User: My target is PduA, a propanediol utilization protein from Clostridia, possibly just one domain of it. What site does this antibody Fv face?

Target: MIFLRPAVGIIEAIGLTAAIQAADTAVKAADVQLLGYELSKGKGMVTVRFSGDVGAVTAALEAAVAAAREVSGVYASLVLPKPHEELDKLLYRQKKDNVD

Starting Fv: VH: EVQLQESGPSLVKPSQTLSLTCSVTGDSVTSHSWSWIRKFPGNKLEYMGYIPSKGNTYYHPSLKSRISITRDTSKNQHYLQLSSVTTEDTATYYCANEFLRYWGEGTLVTVSA VL: DIVLTQSPATLSVTPGDSVSLSCRASQSIYLNLHWYQQKSHESPRLLIKYASQLLSGIPSRFSGSGSGTDFTLSINSVETEDFGMYFCQQSVMEPTTFGGGTKLEIK

The predicted pose of the binder on its target:
């Protein structure tokens, strides 16, 4: 039996504070694993990614959107069903490689 | 259990400001942001914006110059103002919760001379 | 803006028929499509979120499928209470947008 790959939730929040609130809220709201964040090119957009089953991801995403809206807002949010495995290095990238 | 009810004038003259109130009742509200949506004749739905309990109000870009959404937390109400209306603003106006699960009954606003 | 195109505009059926309503997005919205029902003189009612997740209290004869740009709402054995307007909505980007609707009417 082949395991289905987990779904991924992605929220692009406006500003780092909104993204941190979104990430914290997402992991507290449902059984999801935080995959990391990235600063988007442009002024202050931050992408947060998390994985789990589709139900957990949608619940976490809704909670994260609500949290980010209470701060600076959301540019985009989406749920990916079982992403193609070639996306693993984009979706499951470790934050430890960041240059700072 | 969440109930929303729109109120305000049903007839507004061109160039005036349309003003509506949404009253929210219920004891199991999990959302702190509230939305306004309108439905034009011909069944076209347009999302107008939302107001969070904190943070910045969001407005649809096409309405940004004419729209204001405000709230009164003590009355559990939020308000829509749309200035400089024309007959093209004739629509049924709804308030709804953040994720559009709970909607008010809607109120028809007609803009005519 | 993401444009959602619903087809057909009107669908005339007899109670007991099974039907499918289409919603097509101008660009991929992955699973982020939601379906609403609106009966005459009522407010919209959310039926399905995230393409296929049926809300509690919605009859099991309703189902949703699709991802990316092509989505389908299916009603197995239409009942008289199902007649009305059906709208799709995308939630990927603000502002959220709606399709033009499909009217389901009795033949």
């Amino acid at each position: 039996m082949i395991f289905l790959r987990p779904a991924v939730g992605i929220i692009e929040a406006i500003g780092l504070t909104a993204a941190i609130q979104a990430a914290d809220t997402a992991v507290k709201a449902a059984d999801v694993q935080l995959l990391g964040y990235e600063l988007s090119k442009g002024k202050g957009m931050v992408t947060v990614r998390f994985s789990g089953d589709v139900g957990a991801v949608t619940a976490a995403l809704e909670a994260a959107v609500a949290a980010a809206r209470e701060v600076s807002g959301v540019y985009a949010s989406l749920v990916l069903p079982k992403p193609h495995e070639e996306l693993d290095k984009l979706l499951y990238r470790q934050k430890k490689d960041n240059v700072d | 259990e969440v109930q929303l009810q729109e109120s305000g004038p049903s007839l507004v003259k061109p160039s005036q400001t349309l003003s509506l109130t949404c009253s929210v009742t219920g004891d199991s509200v999990t959302s702190h942001s509230w939305s306004w949506i309108r439905k034009f004749p011909g069944n076209k739905l347009e999302y107008m914006g939302y107001i969070p309990s904190k943070g910045n109000t969001y407005y649809h870009p096409s309405l940004k110059s004419r729209i204001s959404i405000t709230r009164d937390t003590s009355k559990n109400q939020h308000y829509l103002q749309l200035s400089s209306v024309t007959t093209e603003d004739t629509a049924t106006y709804y308030c709804a919760n953040e994720f559009l699960r709970y909607w008010g009954e809607g109120t028809l606003v007609t803009v005519s001379a | 803006d993401i444009v959602l195109t619903q087809s057909p505009a009107t669908l005339s059926v007899t109670p007991g028929d099974s039907v499918s309503l289409s919603c097509r997005a101008s660009q991929s919205i992955y699973l982020n499509l939601h379906w609403y029902q609106q009966k005459s003189h009522e407010s919209p009612r959310l039926l399905i979120k995230y393409a296929s997740q049926l809300l509690s209290g919605i009859p099991s004869r309703f189902s949703g499928s699709g991802s990316g740009t092509d989505f389908t709402l299916s009603i197995n054995s239409v009942e008289t209470e199902d007649f009305g307007m059906y709208f799709c909505q995308q939630s990927v980007m603000e502002p959220t947008t709606f399709g033009g609707g499909t009217k389901l009417e009795i033949k």

Reply: The site spans a helix carrying target Thr58, Glu62, Arg69 and Glu70, and a largely hydrophobic strand from Tyr75 to Pro81. The heavy chain meets the helix, while the light chain reaches both. All structures and binding outcomes here are computed, not measured. Numbering runs sequentially along each chain, and antibody residues are marked heavy or light.

User: Does the light Tyr30→Arg mutant bind more tightly than the starting design?

Reply: No, it is predicted to bind far less tightly. Both side chains lie against target Leu78 and Leu80, so the likely problem is a charge beside hydrophobic residues. Heavy Glu98 also loses its packing against target Arg69. The starting design stays.

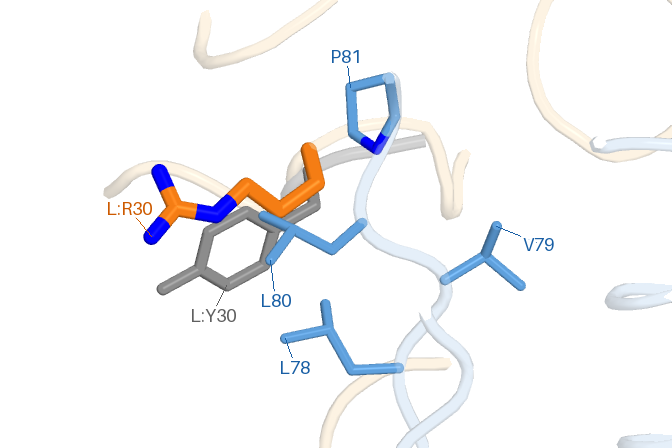
Light Tyr30→Arg beside target Leu78 and Leu80, with the old side chain gray, the new one orange and target residues blue. These views use one predicted model apiece and draw its polar contacts as dashes; the text follows the consensus of the predictions, so the two can differ.

User: Which way does binding move with light Thr96→Tyr?

Reply: Upward: predicted binding improves. Threonine has no steady target contact, whereas the longer tyrosine hydrogen-bonds to target Arg69. Heavy Tyr50 gains a bond to that arginine too, and light Leu31 settles against target Val79 and Leu80. These gains apparently outweigh the contacts heavy Pro52 and Gly55 lose with target Glu70. This becomes the best design so far.

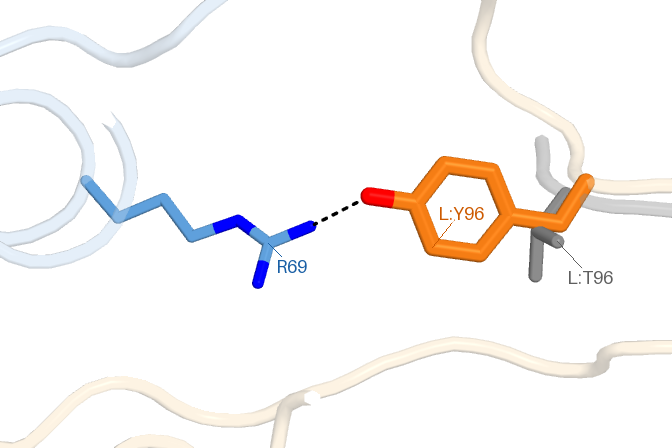
Light Thr96→Tyr with target Arg69.

User: Does heavy Phe99→Leu/light Tyr96→Asn leave binding better or worse?

Reply: Far worse, by prediction, and no reliable pose emerges. Heavy Phe99 rests against target Glu62 and Val65, and light Tyr96 bonds to target Arg69. The smaller replacements may fall short of the helix, though neither can be blamed individually. Both are dropped.

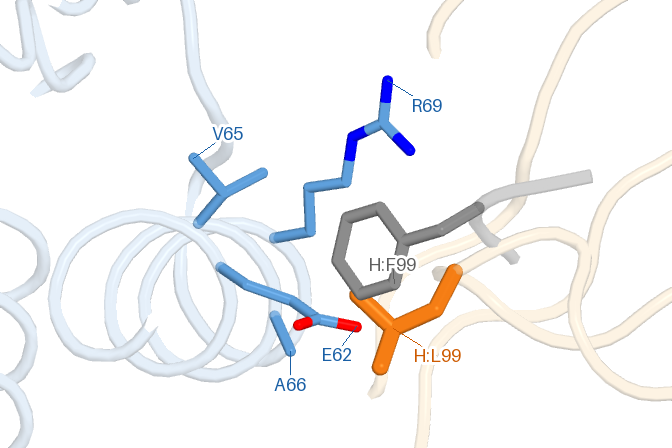
Heavy Phe99→Leu with target Glu62, Val65, Ala66 and Arg69.

User: Does heavy Phe99→Asn/light Tyr50→Leu sacrifice binding strength?

Reply: Yes, modelled strength falls sharply, so neither swap stays. Besides the heavy Phe99 ring, this removes a tyrosine that covers target Thr58, Glu62 and Val79 and hydrogen-bonds to that glutamate. Losing broad aromatic surfaces is a plausible cause, but the new contacts are uncertain.

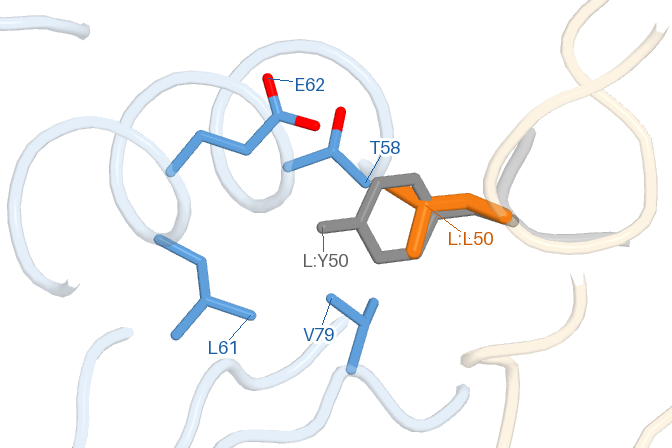
Light Tyr50→Leu, overlaid on the earlier pose, with target Thr58, Glu62 and Val79.

User: Is heavy Tyr50→Phe a neutral change?

Reply: No, it is predicted to be detrimental. The ring still leans on target Arg69, but without its hydroxyl it cannot hydrogen-bond there, which probably contributes. Heavy Ser53 also loses its backbone bond to target Glu70, and light Met93 its packing against target Tyr75. The best design so far is unchanged.

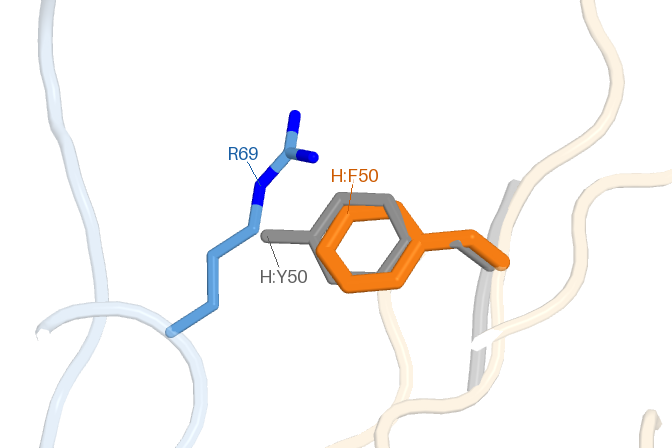
Heavy Tyr50→Phe with target Arg69.

User: Does light Gln53→Thr/light Val92→Phe bind more tightly than the best design so far?

Reply: No, computed binding is much weaker, and the pair is discarded. Light Gln53 only grazes target Val54 and Thr58, while light Val92 pairs its backbone with target Ser77 and touches Leu78. A bulky ring might disrupt that pairing, but there is no dependable pose to show it or to separate the swaps.

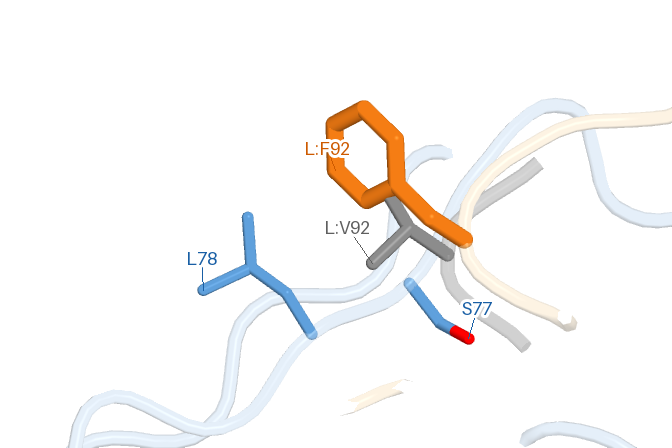
Light Val92→Phe with target Ser77 and Leu78.

User: In which direction does heavy Ser53→Trp/heavy Gly55→Pro take binding?

Reply: Steeply downward in the prediction, so both are left behind. Heavy Ser53 holds target Glu70 through backbone and side chain, while heavy Gly55 only skims the surface. Tryptophan removes the hydroxyl and proline restricts the backbone. Either could upset the loop, though the mutant's placement is unresolved.

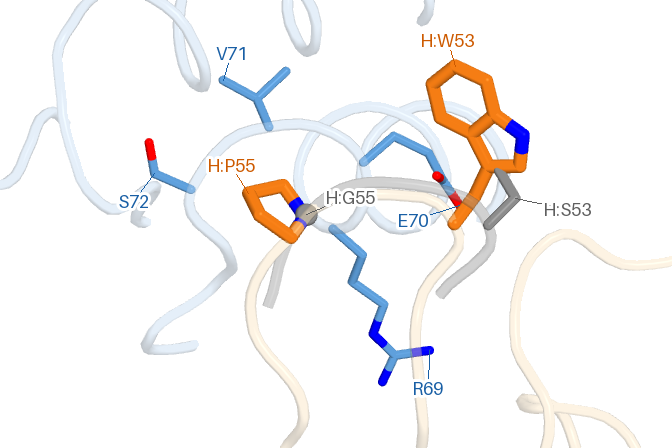
Heavy Ser53→Trp/heavy Gly55→Pro, overlaid on the earlier pose, with target Arg69 through Ser72.

User: Is binding better or worse with heavy Tyr50→Phe/heavy Arg101→Tyr?

Reply: Better, as modelled. Heavy Arg101 has no stable target contact, but tyrosine there lies against target Glu62 and hydrogen-bonds to it, while light Tyr50 loses its own bond to that residue. Heavy Phe50 again keeps only packing with target Arg69. Heavy Ser53 and Lys54 lose backbone bonds to target Glu70, although the lysine now rests against it.

Since heavy Tyr50→Phe alone is unfavorable in the same background, the gain points to heavy Tyr101. Both swaps carry forward.

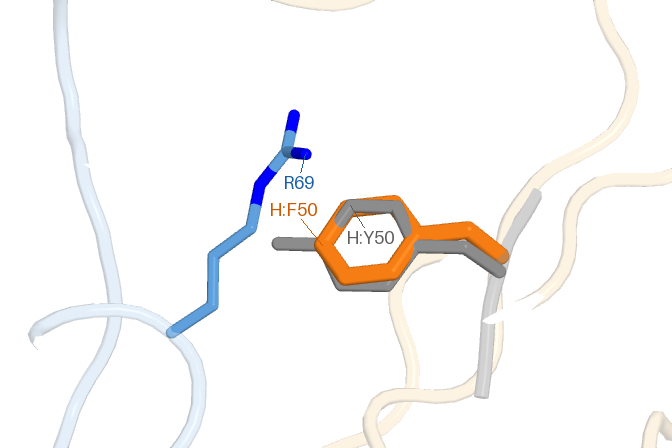
Heavy Tyr50→Phe beside target Arg69.

User: Does light Tyr50→Leu/light Ser52→Ile cost binding strength?

Reply: Yes, a great deal of predicted strength is lost, and neither is kept. Light Tyr50 covers target Thr58 and Val79, whereas light Ser52 has no consistent partner. That makes the missing ring the likelier cause, but without a trustworthy pose, an effect of isoleucine remains possible.

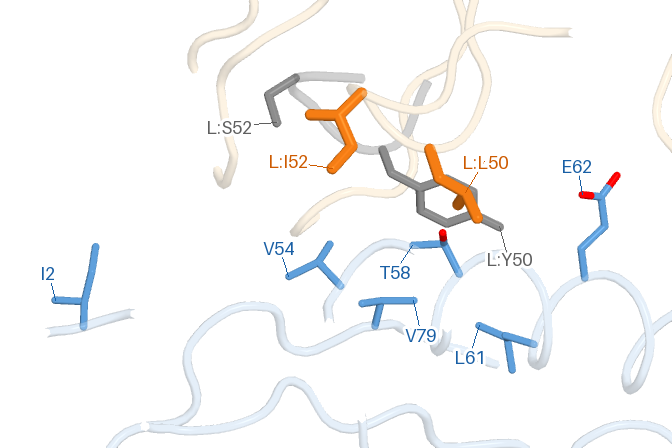
Light Tyr50→Leu/light Ser52→Ile with target Val54, Thr58, Glu62 and Val79.

User: Is light Asn32→Val neutral for binding?

Reply: No, it is expected to be very damaging, so asparagine stays. Light Asn32 touches target Leu78 and hydrogen-bonds to the backbone of target Val79. The mutant cannot be placed reliably, but valine's side chain cannot make that bond, which likely matters. Even a hydrophobic strand offers polar backbone groups.

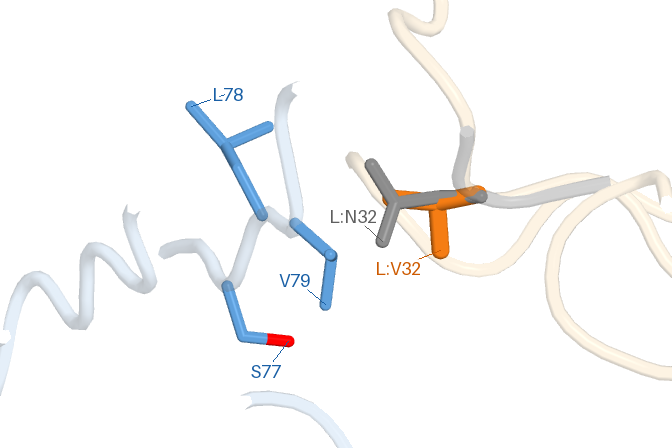
Light Asn32→Val, overlaid on the earlier pose, with target Ser77, Leu78 and Val79.

User: Does light Leu31→Lys/light Tyr50→Lys tighten binding?

Reply: No, predicted binding is far looser, and both swaps are dropped. Light Leu31 pairs backbones with target Val79 and nestles against Val79, Leu80 and Pro81, while light Tyr50 covers target Thr58 and Val79. The lysines' contacts are unclear, but charges probably suit this mostly nonpolar patch poorly.

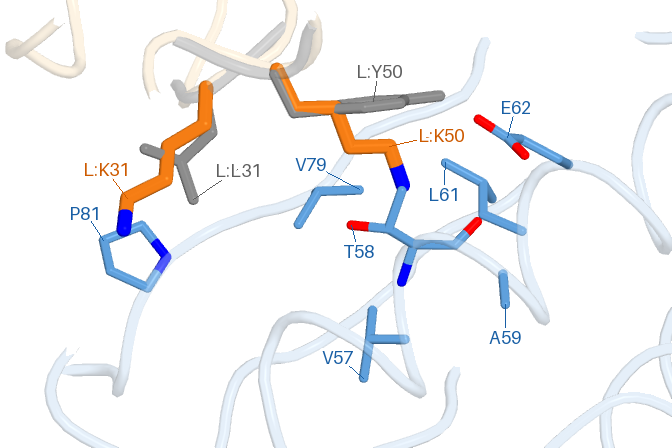
Light Leu31→Lys/light Tyr50→Lys, overlaid on the earlier pose, with target Thr58, Glu62, Val79 and Pro81.

User: Which way does binding shift with heavy Gly55→Tyr/light Tyr50→Leu?

Reply: Sharply downward, as computed, leaving the best design so far in place. Heavy Gly55 merely brushes target Glu70, and tyrosine may crowd that loop, though no firm pose shows this. The light Tyr50 ring over target Thr58 and Val79 is also gone. Each mutant lacking it has fared badly, but always alongside another swap.

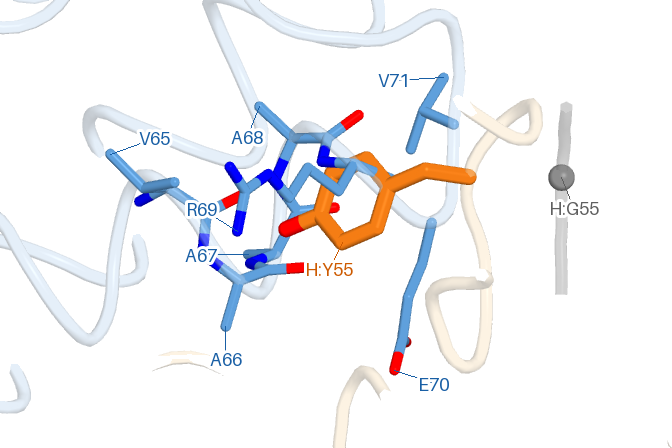
Heavy Gly55→Tyr, overlaid on the earlier pose, with target Val65 through Val71.

User: Does heavy Pro52→Val/light Tyr30→Gly make a better or worse binder?

Reply: A better one, the prediction says, and both swaps are kept. Heavy Pro52 contacts target Arg69, while valine reaches Glu70 as well. That glutamate gains hydrogen bonds from heavy Ser33 and the backbones of heavy Ser53 and Lys54, perhaps because removing proline lets the loop adjust.

Light Gly30 gives up most contact with target Leu78 and Leu80, light Leu31 loses its packing against that same Leu80, and light Lys49 loses its salt bridge to target Glu62. Neither swap is isolated, but the ring looks dispensable here, suggesting that arginine's earlier trouble comes from what it adds.

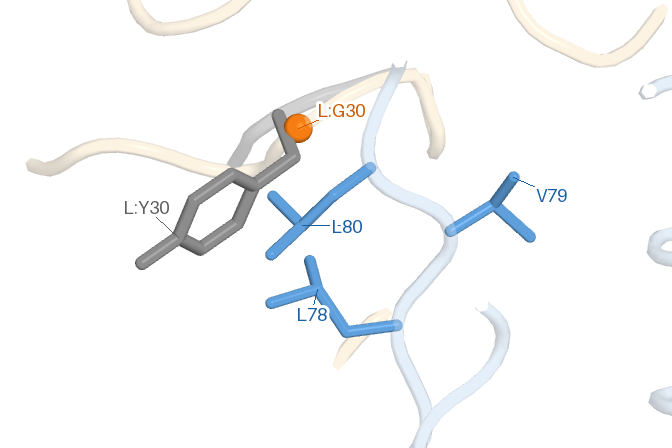
Light Tyr30→Gly with target Leu78, Val79 and Leu80.

User: Does heavy Phe50→Ile/heavy Ser53→Arg give up binding strength?

Reply: No, predicted strength is roughly preserved. Heavy Arg53 keeps the backbone bond to target Glu70 and adds a salt bridge, while heavy Tyr58 picks up target Arg69 and Gly73. However, isoleucine has little of the ring's contact with target Arg69, heavy Ser33 loses its bond to target Glu70, and heavy Phe99 and Tyr101 lose packing against target Ala66 and Glu62, respectively. The changes seem to cancel, and the pair is not adopted.

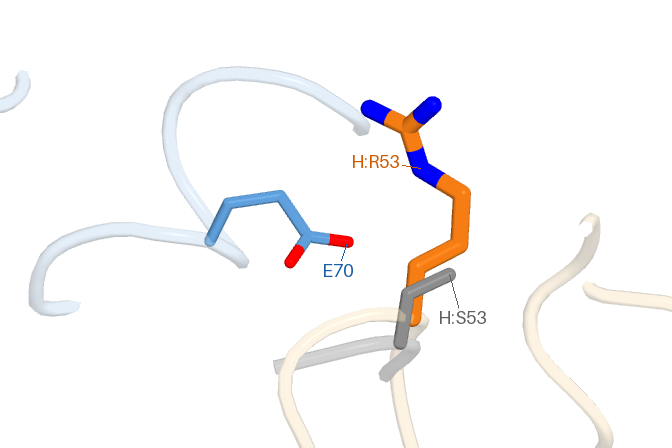
Heavy Ser53→Arg with target Glu70.

User: Is heavy Val52→Phe/heavy Glu98→Asn neutral?

Reply: No, it is modelled as strongly detrimental and is set aside. Heavy Glu98 touches target Ala66 and forms a salt bridge with Arg69, which neutral asparagine cannot do. Phenylalanine may also be too large for valine's place against target Arg69 and Glu70. With no credible pose, either explanation remains open.

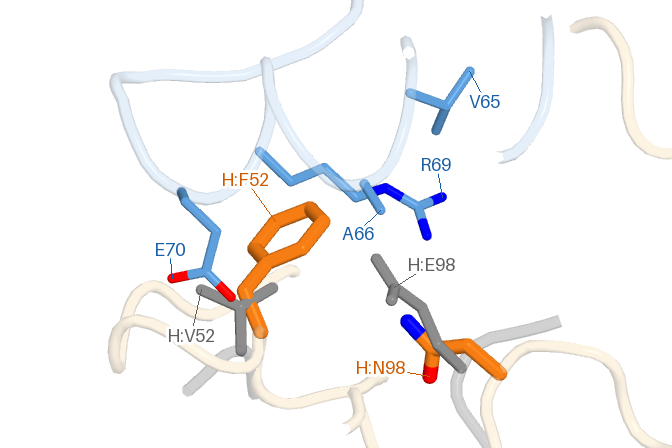
Heavy Val52→Phe/heavy Glu98→Asn, overlaid on the earlier pose, with target Ala66, Arg69 and Glu70.

User: Which design is best overall, and what does this target want?

Reply: The best carries heavy Tyr50→Phe/heavy Pro52→Val/heavy Arg101→Tyr/light Tyr30→Gly/light Thr96→Tyr, and is predicted to bind far better than the start.

Final Fv: VH: EVQLQESGPSLVKPSQTLSLTCSVTGDSVTSHSWSWIRKFPGNKLEYMGFIVSKGNTYYHPSLKSRISITRDTSKNQHYLQLSSVTTEDTATYYCANEFLYYWGEGTLVTVSA VL: DIVLTQSPATLSVTPGDSVSLSCRASQSIGLNLHWYQQKSHESPRLLIKYASQLLSGIPSRFSGSGSGTDFTLSINSVETEDFGMYFCQQSVMEPYTFGGGTKLEIK

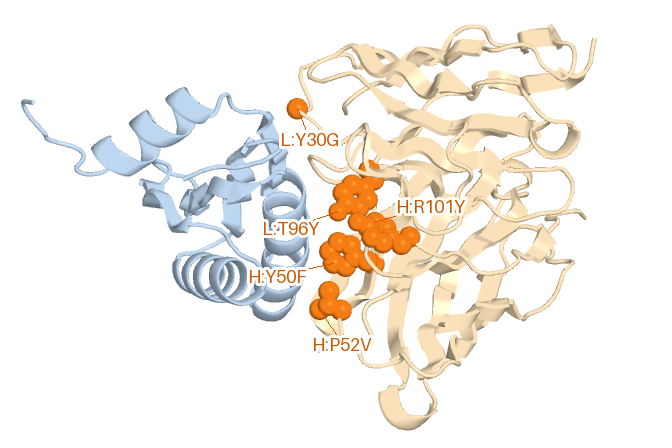
The final complex, with the target pale blue, the binder pale orange and side chains that differ from the start as orange spheres.

On the helix, the predictions favor giving charged residues both polar partners and packing. Target Arg69 takes salt bridges from heavy Glu98 and light Glu94, plus a hydrogen bond from light Tyr96. Target Glu62 meets the rings of heavy Phe99, heavy Tyr101 and light Tyr50. Target Glu70 sits against compact heavy Val52, bonded by heavy Ser33 and the nearby loop backbone. The clearest gains come from tyrosines at light 96 and heavy 101, positions that initially lack steady contact.

Along the strand, they favor backbone pairing through light Leu31 and Val92, an amide at light 32, and nonpolar cover from light Leu31 and Met93. They argue against arginine at light 30 and valine at light 32. Less directly, from paired swaps, they also discourage lysines near target Val79, removing the rings at heavy 99 and light 50 or the acid at heavy 98, and putting bulky rings at heavy 52, 53 or 55 or light 92.